Interviewer: A tyrosine near the end of a helix sits at the heart of this site, on an endonuclease VII domain-containing protein from Pseudonocardiaceae.

The target is: MSRERYHRTLADQRDRRYRSRYGISSEQVDLLRYEQGYCCAICGRAESDLTQGLVVDHCHITDTVRALLCTTCNAGIGQFQDSPDLLRAAVAYLARADELIATYESERDYE

The starting antibody Fv is: VH: EVQLQQSGPELVKPGASVKISCKASGYLDPYSQINWVKQSHGKNLEWIGLIWLVNGNARYNQKFKGKATLTVDKSSRTAYMELLSLTSEDSAVYYCARFGSLDTDGNVWGAGTTVTVSS VL: DIQMTQTTSSLSASLGDRVTISCRASQDIGNGVHWYQQKPDGTVNLLIFYKDKLQSGVPSRFSGSGSGTDYSLTISNLEQEDIATYFCQQFSSSSFTFGGGTKLEIK

Computed backbone of the complex, before any changes:
């Protein structure tokens, strides 16, 4: 297969994959890029700064596309089982750690 | 139906700064972005940048880095643009807009805020 | 940045005419073009998205076409309310750029 035919075939396979897996077209993905300003919906990093670009984030429970994410954010929410409760707990954990550091430093000043 | 309500016209002196606002009325997905567009002389449109309402992350057109600063008040879902070190070239109508095309909220533009820089 | 050029800055036509407004990109932008209408009062509306898709609520007399670097907005059967300035916008890259606009007037 020539390089041009290879690239054309790859694009067709990607469009079929989007339609098959997510029920959306390459057009819909392109429009999401426009809507998101070519940025990850979570961290805001621009697609031009991403080696793997933006990926489709899909909710398997509701069978809907949520947004485009960088691979890091997509994997991150997946590691938290797509659970808002677990993510909220992680936020609270990080905030508590910052408060403990501030409290510890304040108490050391008055020792 | 979403509408974007922009603050009123501003008359300012060269060298000053100005801060204009864009508030969403109606439902707007918190993961929406507000884009800002400059219109000079009633015709030329230039994209300035965007800001995410949920977290205040912003991306700028390189031409406007150092000129424009985008911020958001998350609780009121209001986006702001501050223009610094104003010159007569900054006199324009500034629009905020949601760049949508797939949903019923679509592409929504505010009415524009006229900024006039006059000595 | 991808430059968008609308060489015709102003255009006069008669009611009922077919009008074509052109936009040229500095490189291939595929389907990554939108067309906007700005009414005389400043109101901006999206007319055509993704090169040739008609936005909901827009009259069917508006259509878009093109490929590669050359794109067009066509208004069939021109009406009085079509007095406006028309802009193309590319979104094929993360640096959104607009054409300079074409002001349409009725003779």
């Amino acid at each position: 297969m020539s390089r041009e035919r290879y690239h054309r075939t790859l694009a067709d396979q990607r469009d079929r994959r989007y339609r098959s897996r997510y029920g959306i077209s390459s057009e819909q993905v392109d429009l999401l890029r426009y809507e998101q300003g070519y940025c990850c919906a979570i961290c805001g990093r621009a697609e031009s700064d991403l080696t793997q670009g933006l990926v489709v984030d899909h909710c398997h429970i509701t069978d809907t596309v949520r947004a485009l994410l960088c691979t890091t954010c997509n994997a991150g929410i997946g590691q938290f089982q797509d659970s808002p409760d677990l993510l909220r707990a992680a936020v609270a954990y990080l905030a508590r750690a910052d408060e403990l550091i501030a409290t510890y430093e304040s108490e050391r000043d008055y020792e | 139906e979403v509408q974007l309500q922009q603050s009123g016209p501003e008359l300012v002196k060269p060298g000053a700064s100005v801060k204009i606002s864009c508030k969403a009325s109606g439902y707007l997905d918190p993961y929406s972005q507000i884009n800002w567009v400059k219109q000079s002389h009633g015709k030329n449109l230039e994209w300035i940048g965007l800001i995410w309402l949920v977290n205040g992350n912003a991306r700028y057109n390189q031409k406007f880095k150092g000129k424009a600063t985008l911020t958001v008040d998350k609780s009121s879902r209001t986006a702001y643009m501050e223009l610094l070190s104003l010159t007569s070239e900054d006199s324009a109508v500034y629009y905020c807009a949601r760049f949508g095309s797939l949903d019923t909220d679509g592409n929504v533009w505010g009415a524009g805020t006229t900024v006039t820089v006059s000595s | 940045d991808i430059q968008m050029t609308q060489t015709t800055s102003s255009l006069s036509a008669s009611l009922g005419d077919r009008v074509t407004i052109s936009c040229r990109a500095s490189q291939d932008i595929g389907n990554g073009v939108h067309w906007y209408q700005q009414k005389p009062d400043g109101t901006v509306n999206l007319l055509i998205f993704y090169k040739d898709k008609l936005q909901s609520g827009v009259p069917s007399r508006f259509s878009g076409s093109g490929s590669g670097t050359d794109y067009s907005l066509t208004i069939s059967n021109l009406e009085q309310e079509d007095i406006a300035t028309y802009f193309c916008q590319q979104f094929s890259s993360s640096s959104f750029t607009f054409g300079g606009g074409t002001k349409l007037e009725i003779k």

How do they meet?

Designer: Every structure and binding change here is computed, not measured. HC and LC mark the antibody's heavy and light chains, each numbered sequentially; unmarked residues are the target's. Both chains surround that tyrosine, Tyr34. CDR-H3 and CDR-L2 face its helix, while CDR-H2 and CDR-L3 reach the following loop. The starting design is our reference until a candidate beats it.

Interviewer: Could LC Y50L with LC S93L cost the binder some grip?

Designer: Yes, the predicted grip loosens sharply. In the reference, LC Tyr50 lies against Glu27, Asp30 and Leu31 and hydrogen-bonds to Asp30, while LC Ser93 grazes Tyr38. Leucine cannot make that bond, but the candidate has no reliable placement to show which swap matters.

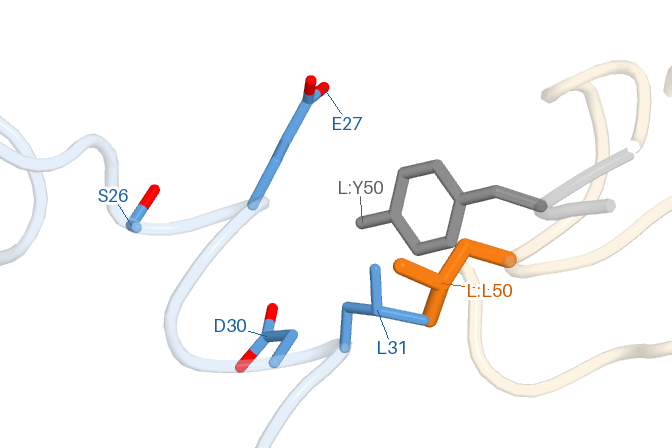
LC Y50L near Glu27, Asp30 and Leu31, with the old side chain gray, the new orange and the target blue. Only one of the repeated predictions is pictured each time, with dashes for its possible hydrogen bonds; some don't hold up in repeat predictions, and the text doesn't count them.

Interviewer: Would HC G100L with LC S93F raise or lower binding?

Designer: Lower it, the prediction says. HC Leu100 rests on Tyr34, which the glycine only brushes, and LC Phe93 still hardly reaches Tyr38. HC Asn107 loses its hydrogen bond to Tyr34 and LC Phe91 leaves Leu31, so added bulk may disturb the pocket.

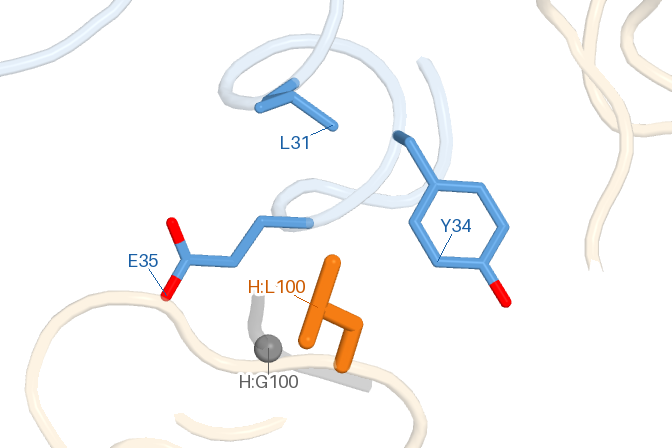
HC G100L beside Leu31, Tyr34 and Glu35.

Interviewer: What's the likely effect of HC F99Y with LC F91M?

Designer: A predicted loss in binding. Both new side chains still meet Tyr34, but LC Met91 lacks the phenylalanine's Leu31 contact and backbone hydrogen bond to Tyr38. The HC Asn107 bond goes too.

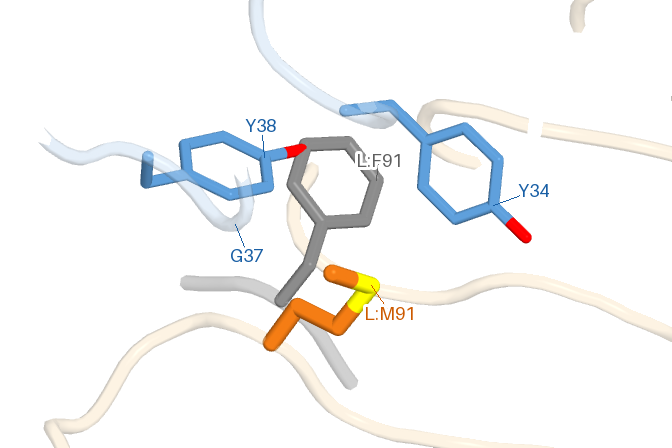
LC F91M near Tyr34 and Tyr38, with the old binder overlaid on the new pose.

Interviewer: True or false: HC S101V with LC Y50I outperforms the reference.

Designer: False, they are predicted to roughly tie. HC Val101 turns the serine's glancing contacts into packing against Leu31 and Tyr34 and a backbone hydrogen bond to Glu35. LC Ile50 keeps Glu27 and Leu31 but gives up Asp30, and the HC Asn107 bond disappears. Gains and losses may cancel; the reference stays.

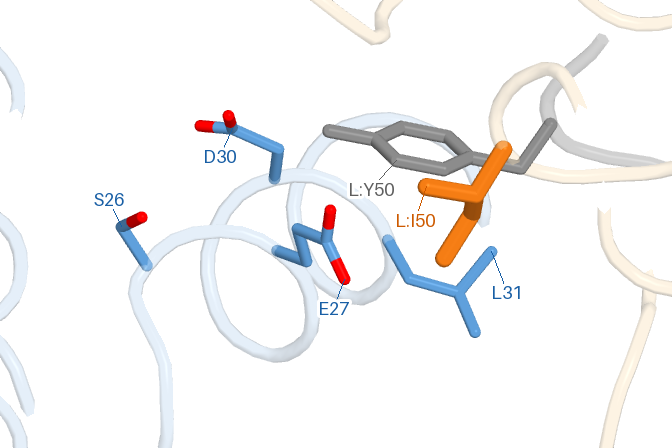
LC Y50I beside Glu27, Asp30 and Leu31.

Interviewer: Claim: a candidate with HC F99R and LC S94A binds about as well as the reference. True?

Designer: False; modelled binding is worse. HC Arg99 touches Glu35 as well as Tyr34, but puts a charge where an aromatic ring may fit better. LC Ala94 loses the serine's contact with Tyr38, and HC Leu102 slips off Leu31.

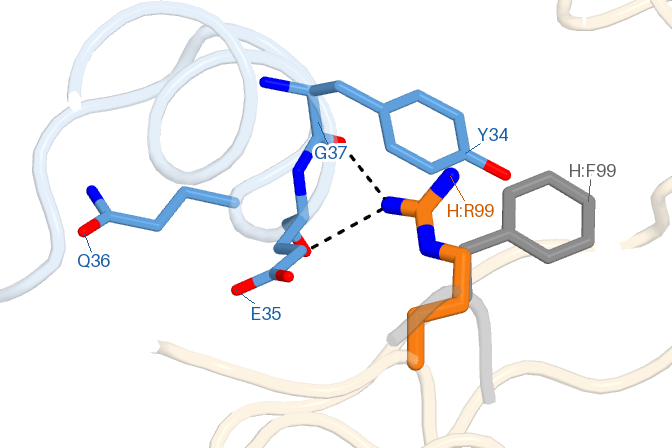
HC F99R beside Tyr34, Glu35 and Gln36.

Interviewer: Would HC S101Y with LC F91Y be preferred over the reference?

Designer: No, neither design is expected to bind better. HC Tyr101 gains packing on Leu31 and Tyr34, and LC Tyr91 hydrogen-bonds to the Tyr34 backbone. In exchange, Tyr34 loses its contact with HC Phe99 and its bonds to HC Asn107 and LC Tyr36.

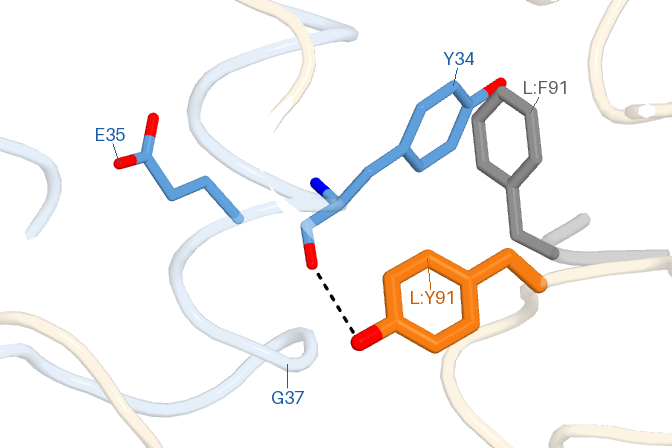
LC F91Y near Tyr34 and Glu35, with the old binder overlaid on the new pose.

Interviewer: Could HC R59L with LC Y50V loosen the grip?

Designer: Yes, the predicted loss is large. HC Arg59 hydrogen-bonds to the Gly37 backbone, and LC Tyr50 to Asp30. Neither hydrocarbon replacement can do that, a plausible cause, though the complex is too uncertain to inspect.

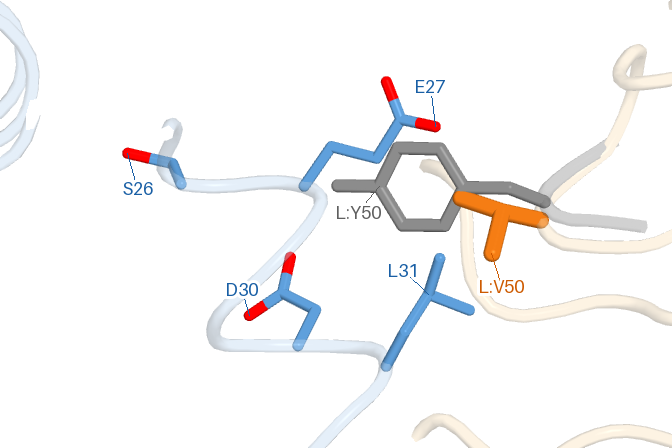
LC Y50V near Glu27, Asp30 and Leu31, overlaid on the reference pose.

Interviewer: Should HC N57D with HC L102N raise or lower binding?

Designer: Lower it steeply, by prediction, leaving no dependable pose. HC Asn57 bonds to the Cys43 backbone, and HC Leu102 covers Gln28, Leu31 and Leu32. Aspartate lacks asparagine's hydrogen-bond donor, and a small polar side chain may suit those leucines poorly.

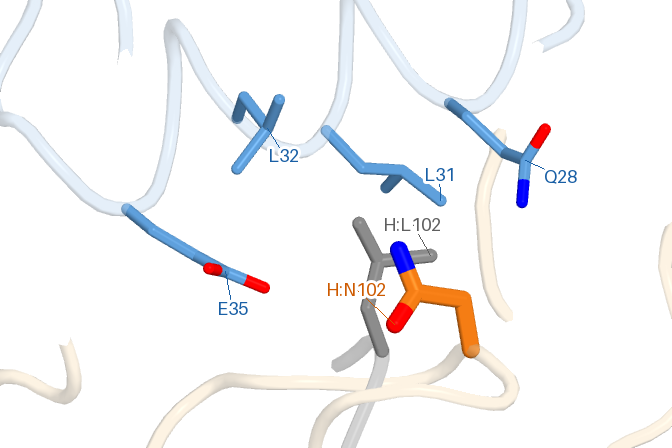
HC L102N beside Gln28, Leu31 and Leu32.

Interviewer: What should we expect from LC F91K with LC S93W?

Designer: A large computed loss. Lysine replaces a ring lying against Leu31 and Tyr34, and tryptophan replaces a serine at the interface's edge. Burying a charge could be costly, but the new contacts cannot be trusted.

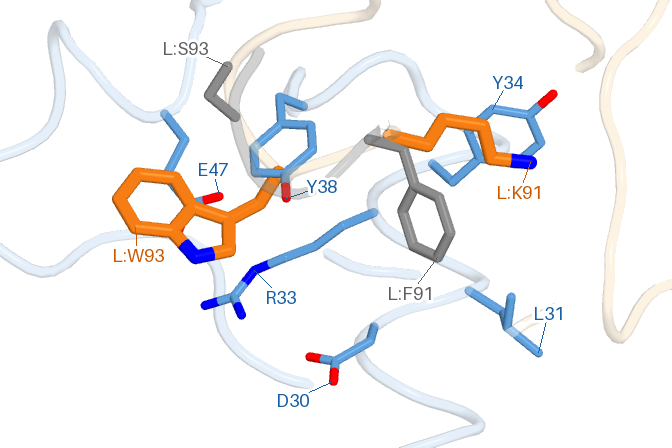
LC F91K and LC S93W near Leu31, Tyr34 and Tyr38, overlaid on the reference pose.

Interviewer: True or false: HC Q33N with HC L102W outperforms the reference.

Designer: True, predicted binding improves, and this becomes the reference. HC Asn33 keeps the glutamine's bond to the Glu35 backbone but leaves Gln36. HC Trp102 covers Gln28 and Leu31 but not Leu32. HC Arg59 gains Ala46, while LC Gln89 loses its bond to Tyr34. These contacts don't readily explain the gain.

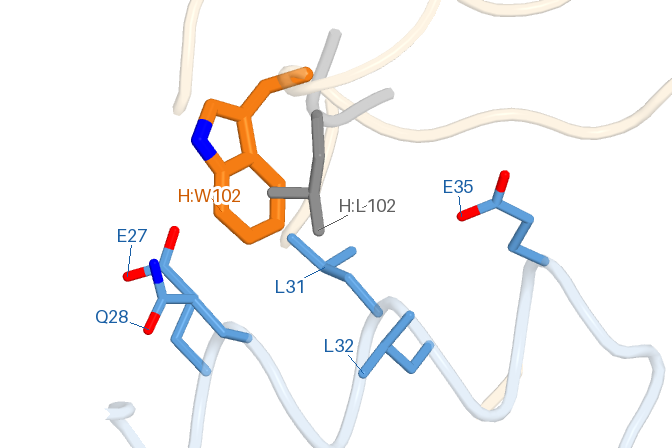
HC L102W beside Gln28, Leu31 and Leu32.

Interviewer: Claim: adding HC W52F and HC R59Y leaves binding about equal. True?

Designer: False; it is predicted to be far worse. HC Phe52 keeps Gln36 and Ala41 but loses the tryptophan's contact with Cys39. HC Tyr59 retains Cys39, without the arginine's Gly37 bond or Ala46 contact. Both swaps seem to thin the hold on the loop.

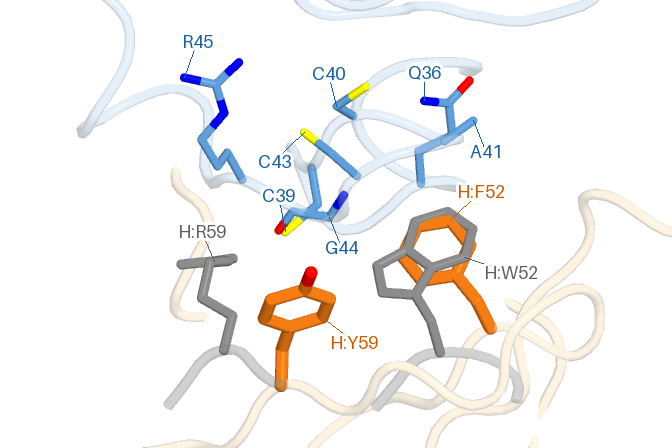
HC W52F and HC R59Y beside Gln36, Cys39 and Ala41.

Interviewer: Would HC F99G with LC S94D be preferred?

Designer: No, the reference is expected to bind better. LC Asp94 meets Tyr38 as the serine does, but HC Gly99 offers Tyr34 no ring, and the HC Asn107 bond vanishes. A salt bridge gained between LC Lys53 and Glu27 apparently cannot compensate.

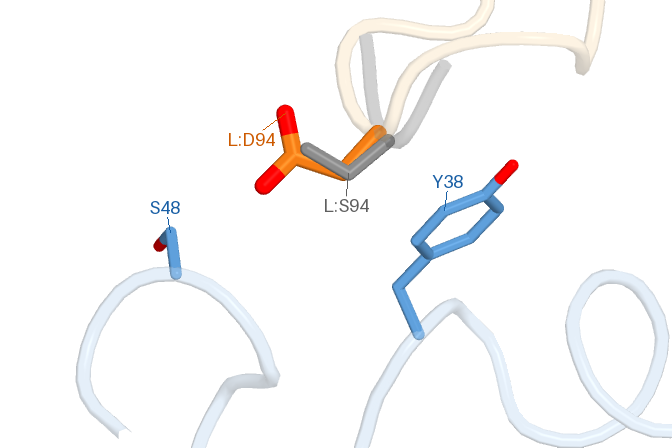
LC S94D beside Tyr38 and Ser48.

Interviewer: Could HC N57D with LC Y50N cost some grip?

Designer: Yes, the modelled grip weakens greatly, with no credible placement. The swaps alter the side chain bonding to Cys43 and remove the ring spanning Glu27, Asp30 and Leu31. Both candidates carrying HC Asp57 fare badly, but neither isolates it.

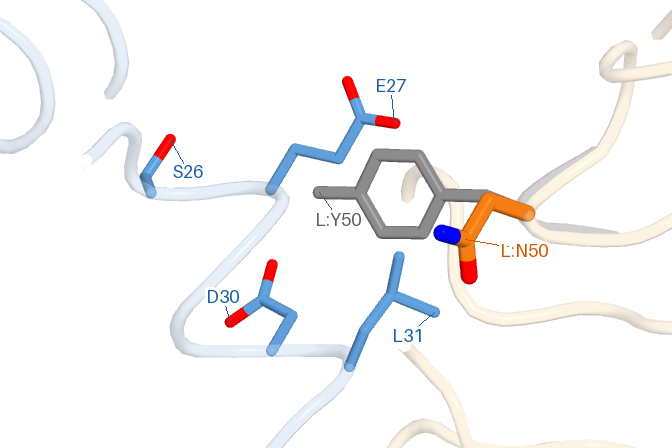
LC Y50N near Glu27, Asp30 and Leu31, overlaid on the reference pose.

Interviewer: Would HC N57R with HC S101V raise or lower binding?

Designer: Raise it, the prediction says, making this the reference. HC Arg57 keeps the Cys43 bond, and its longer side chain reaches Gly44 and Arg45. HC Val101 again settles against Leu31 and Tyr34, where serine offers little. Its backbone and that of HC Trp102 both bond to Glu35, although the like-charged HC Asp103 now sits nearby. Either swap could contribute.

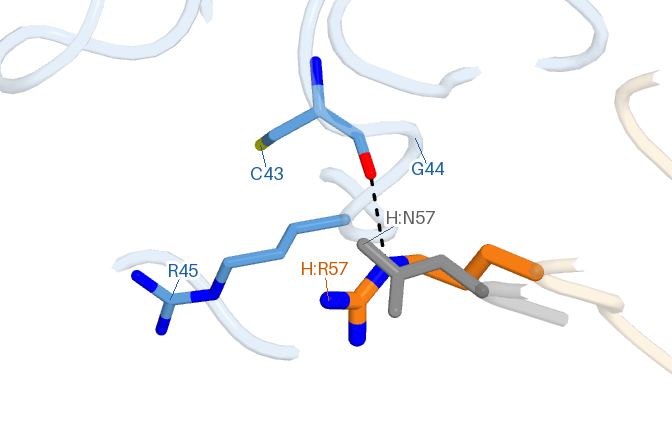
HC N57R beside Cys43, Gly44 and Arg45.

Interviewer: What's the likely effect of HC N55A with HC W102L?

Designer: A predicted gain, so both are kept. HC Ala55 nestles against Cys43 in place of the asparagine's hydrogen bond. The restored HC Leu102 leaves Gln28 and lies along Leu31, Leu32 and Glu35, keeping the backbone bond. HC Asp103 adds its own backbone bond to Glu35, suggesting CDR-H3 fits more closely around that carboxylate.

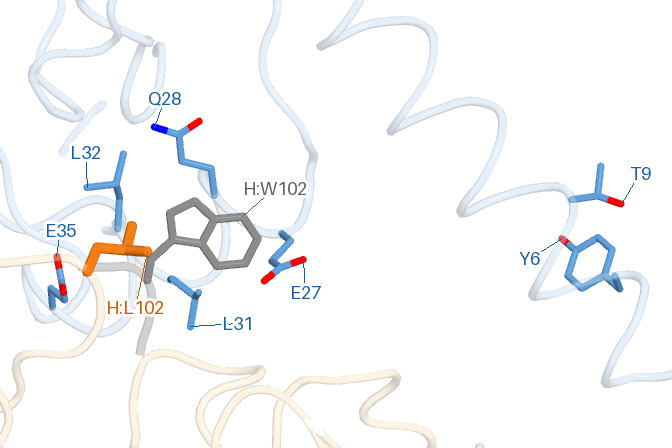
HC W102L beside Gln28, Leu31, Leu32 and Glu35.

Interviewer: Which design is best overall?

Designer: That last candidate, predicted to bind far better than the start. It carries HC Q33N, N55A, N57R and S101V, with the LC unchanged: VH: EVQLQQSGPELVKPGASVKISCKASGYLDPYSNINWVKQSHGKNLEWIGLIWLVAGRARYNQKFKGKATLTVDKSSRTAYMELLSLTSEDSAVYYCARFGVLDTDGNVWGAGTTVTVSS VL: DIQMTQTTSSLSASLGDRVTISCRASQDIGNGVHWYQQKPDGTVNLLIFYKDKLQSGVPSRFSGSGSGTDYSLTISNLEQEDIATYFCQQFSSSSFTFGGGTKLEIK

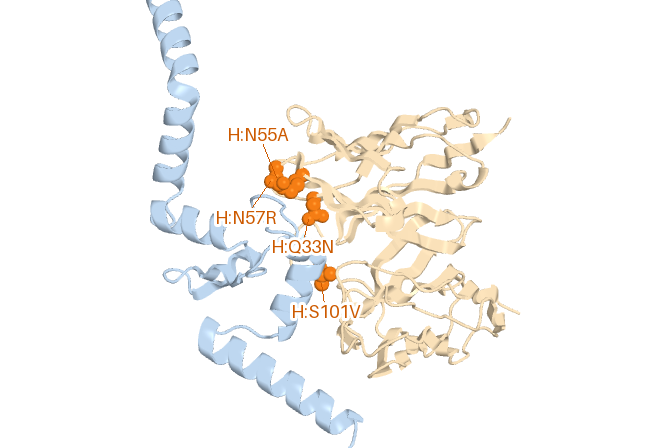
The final complex, target pale blue and binder pale orange, with side chains that differ from the start as orange spheres.

Interviewer: What does this target want from a binder?

Designer: The swaps come in pairs, so single-position lessons are inferences. The predictions favor an aromatic pocket for Tyr34, lined by HC Phe99, LC Phe91 and LC Phe96, with hydrogen bonds from HC Asn107 and LC Tyr36. Along the helix, they favor hydrophobic HC Val101 and HC Leu102 on Leu31, CDR-H3 backbone bonds to Glu35, and LC Tyr50 bonding to Asp30. On the loop, they favor the broad ring of HC Trp52, a small HC Ala55, and long donors, HC Arg57 and HC Arg59, reaching the target's backbone.

They discourage charging or hollowing out the Tyr34 pocket, and placing aspartate beside Cys43. Shrinking LC Tyr50 also looks risky: only isoleucine, paired with HC Val101, holds level.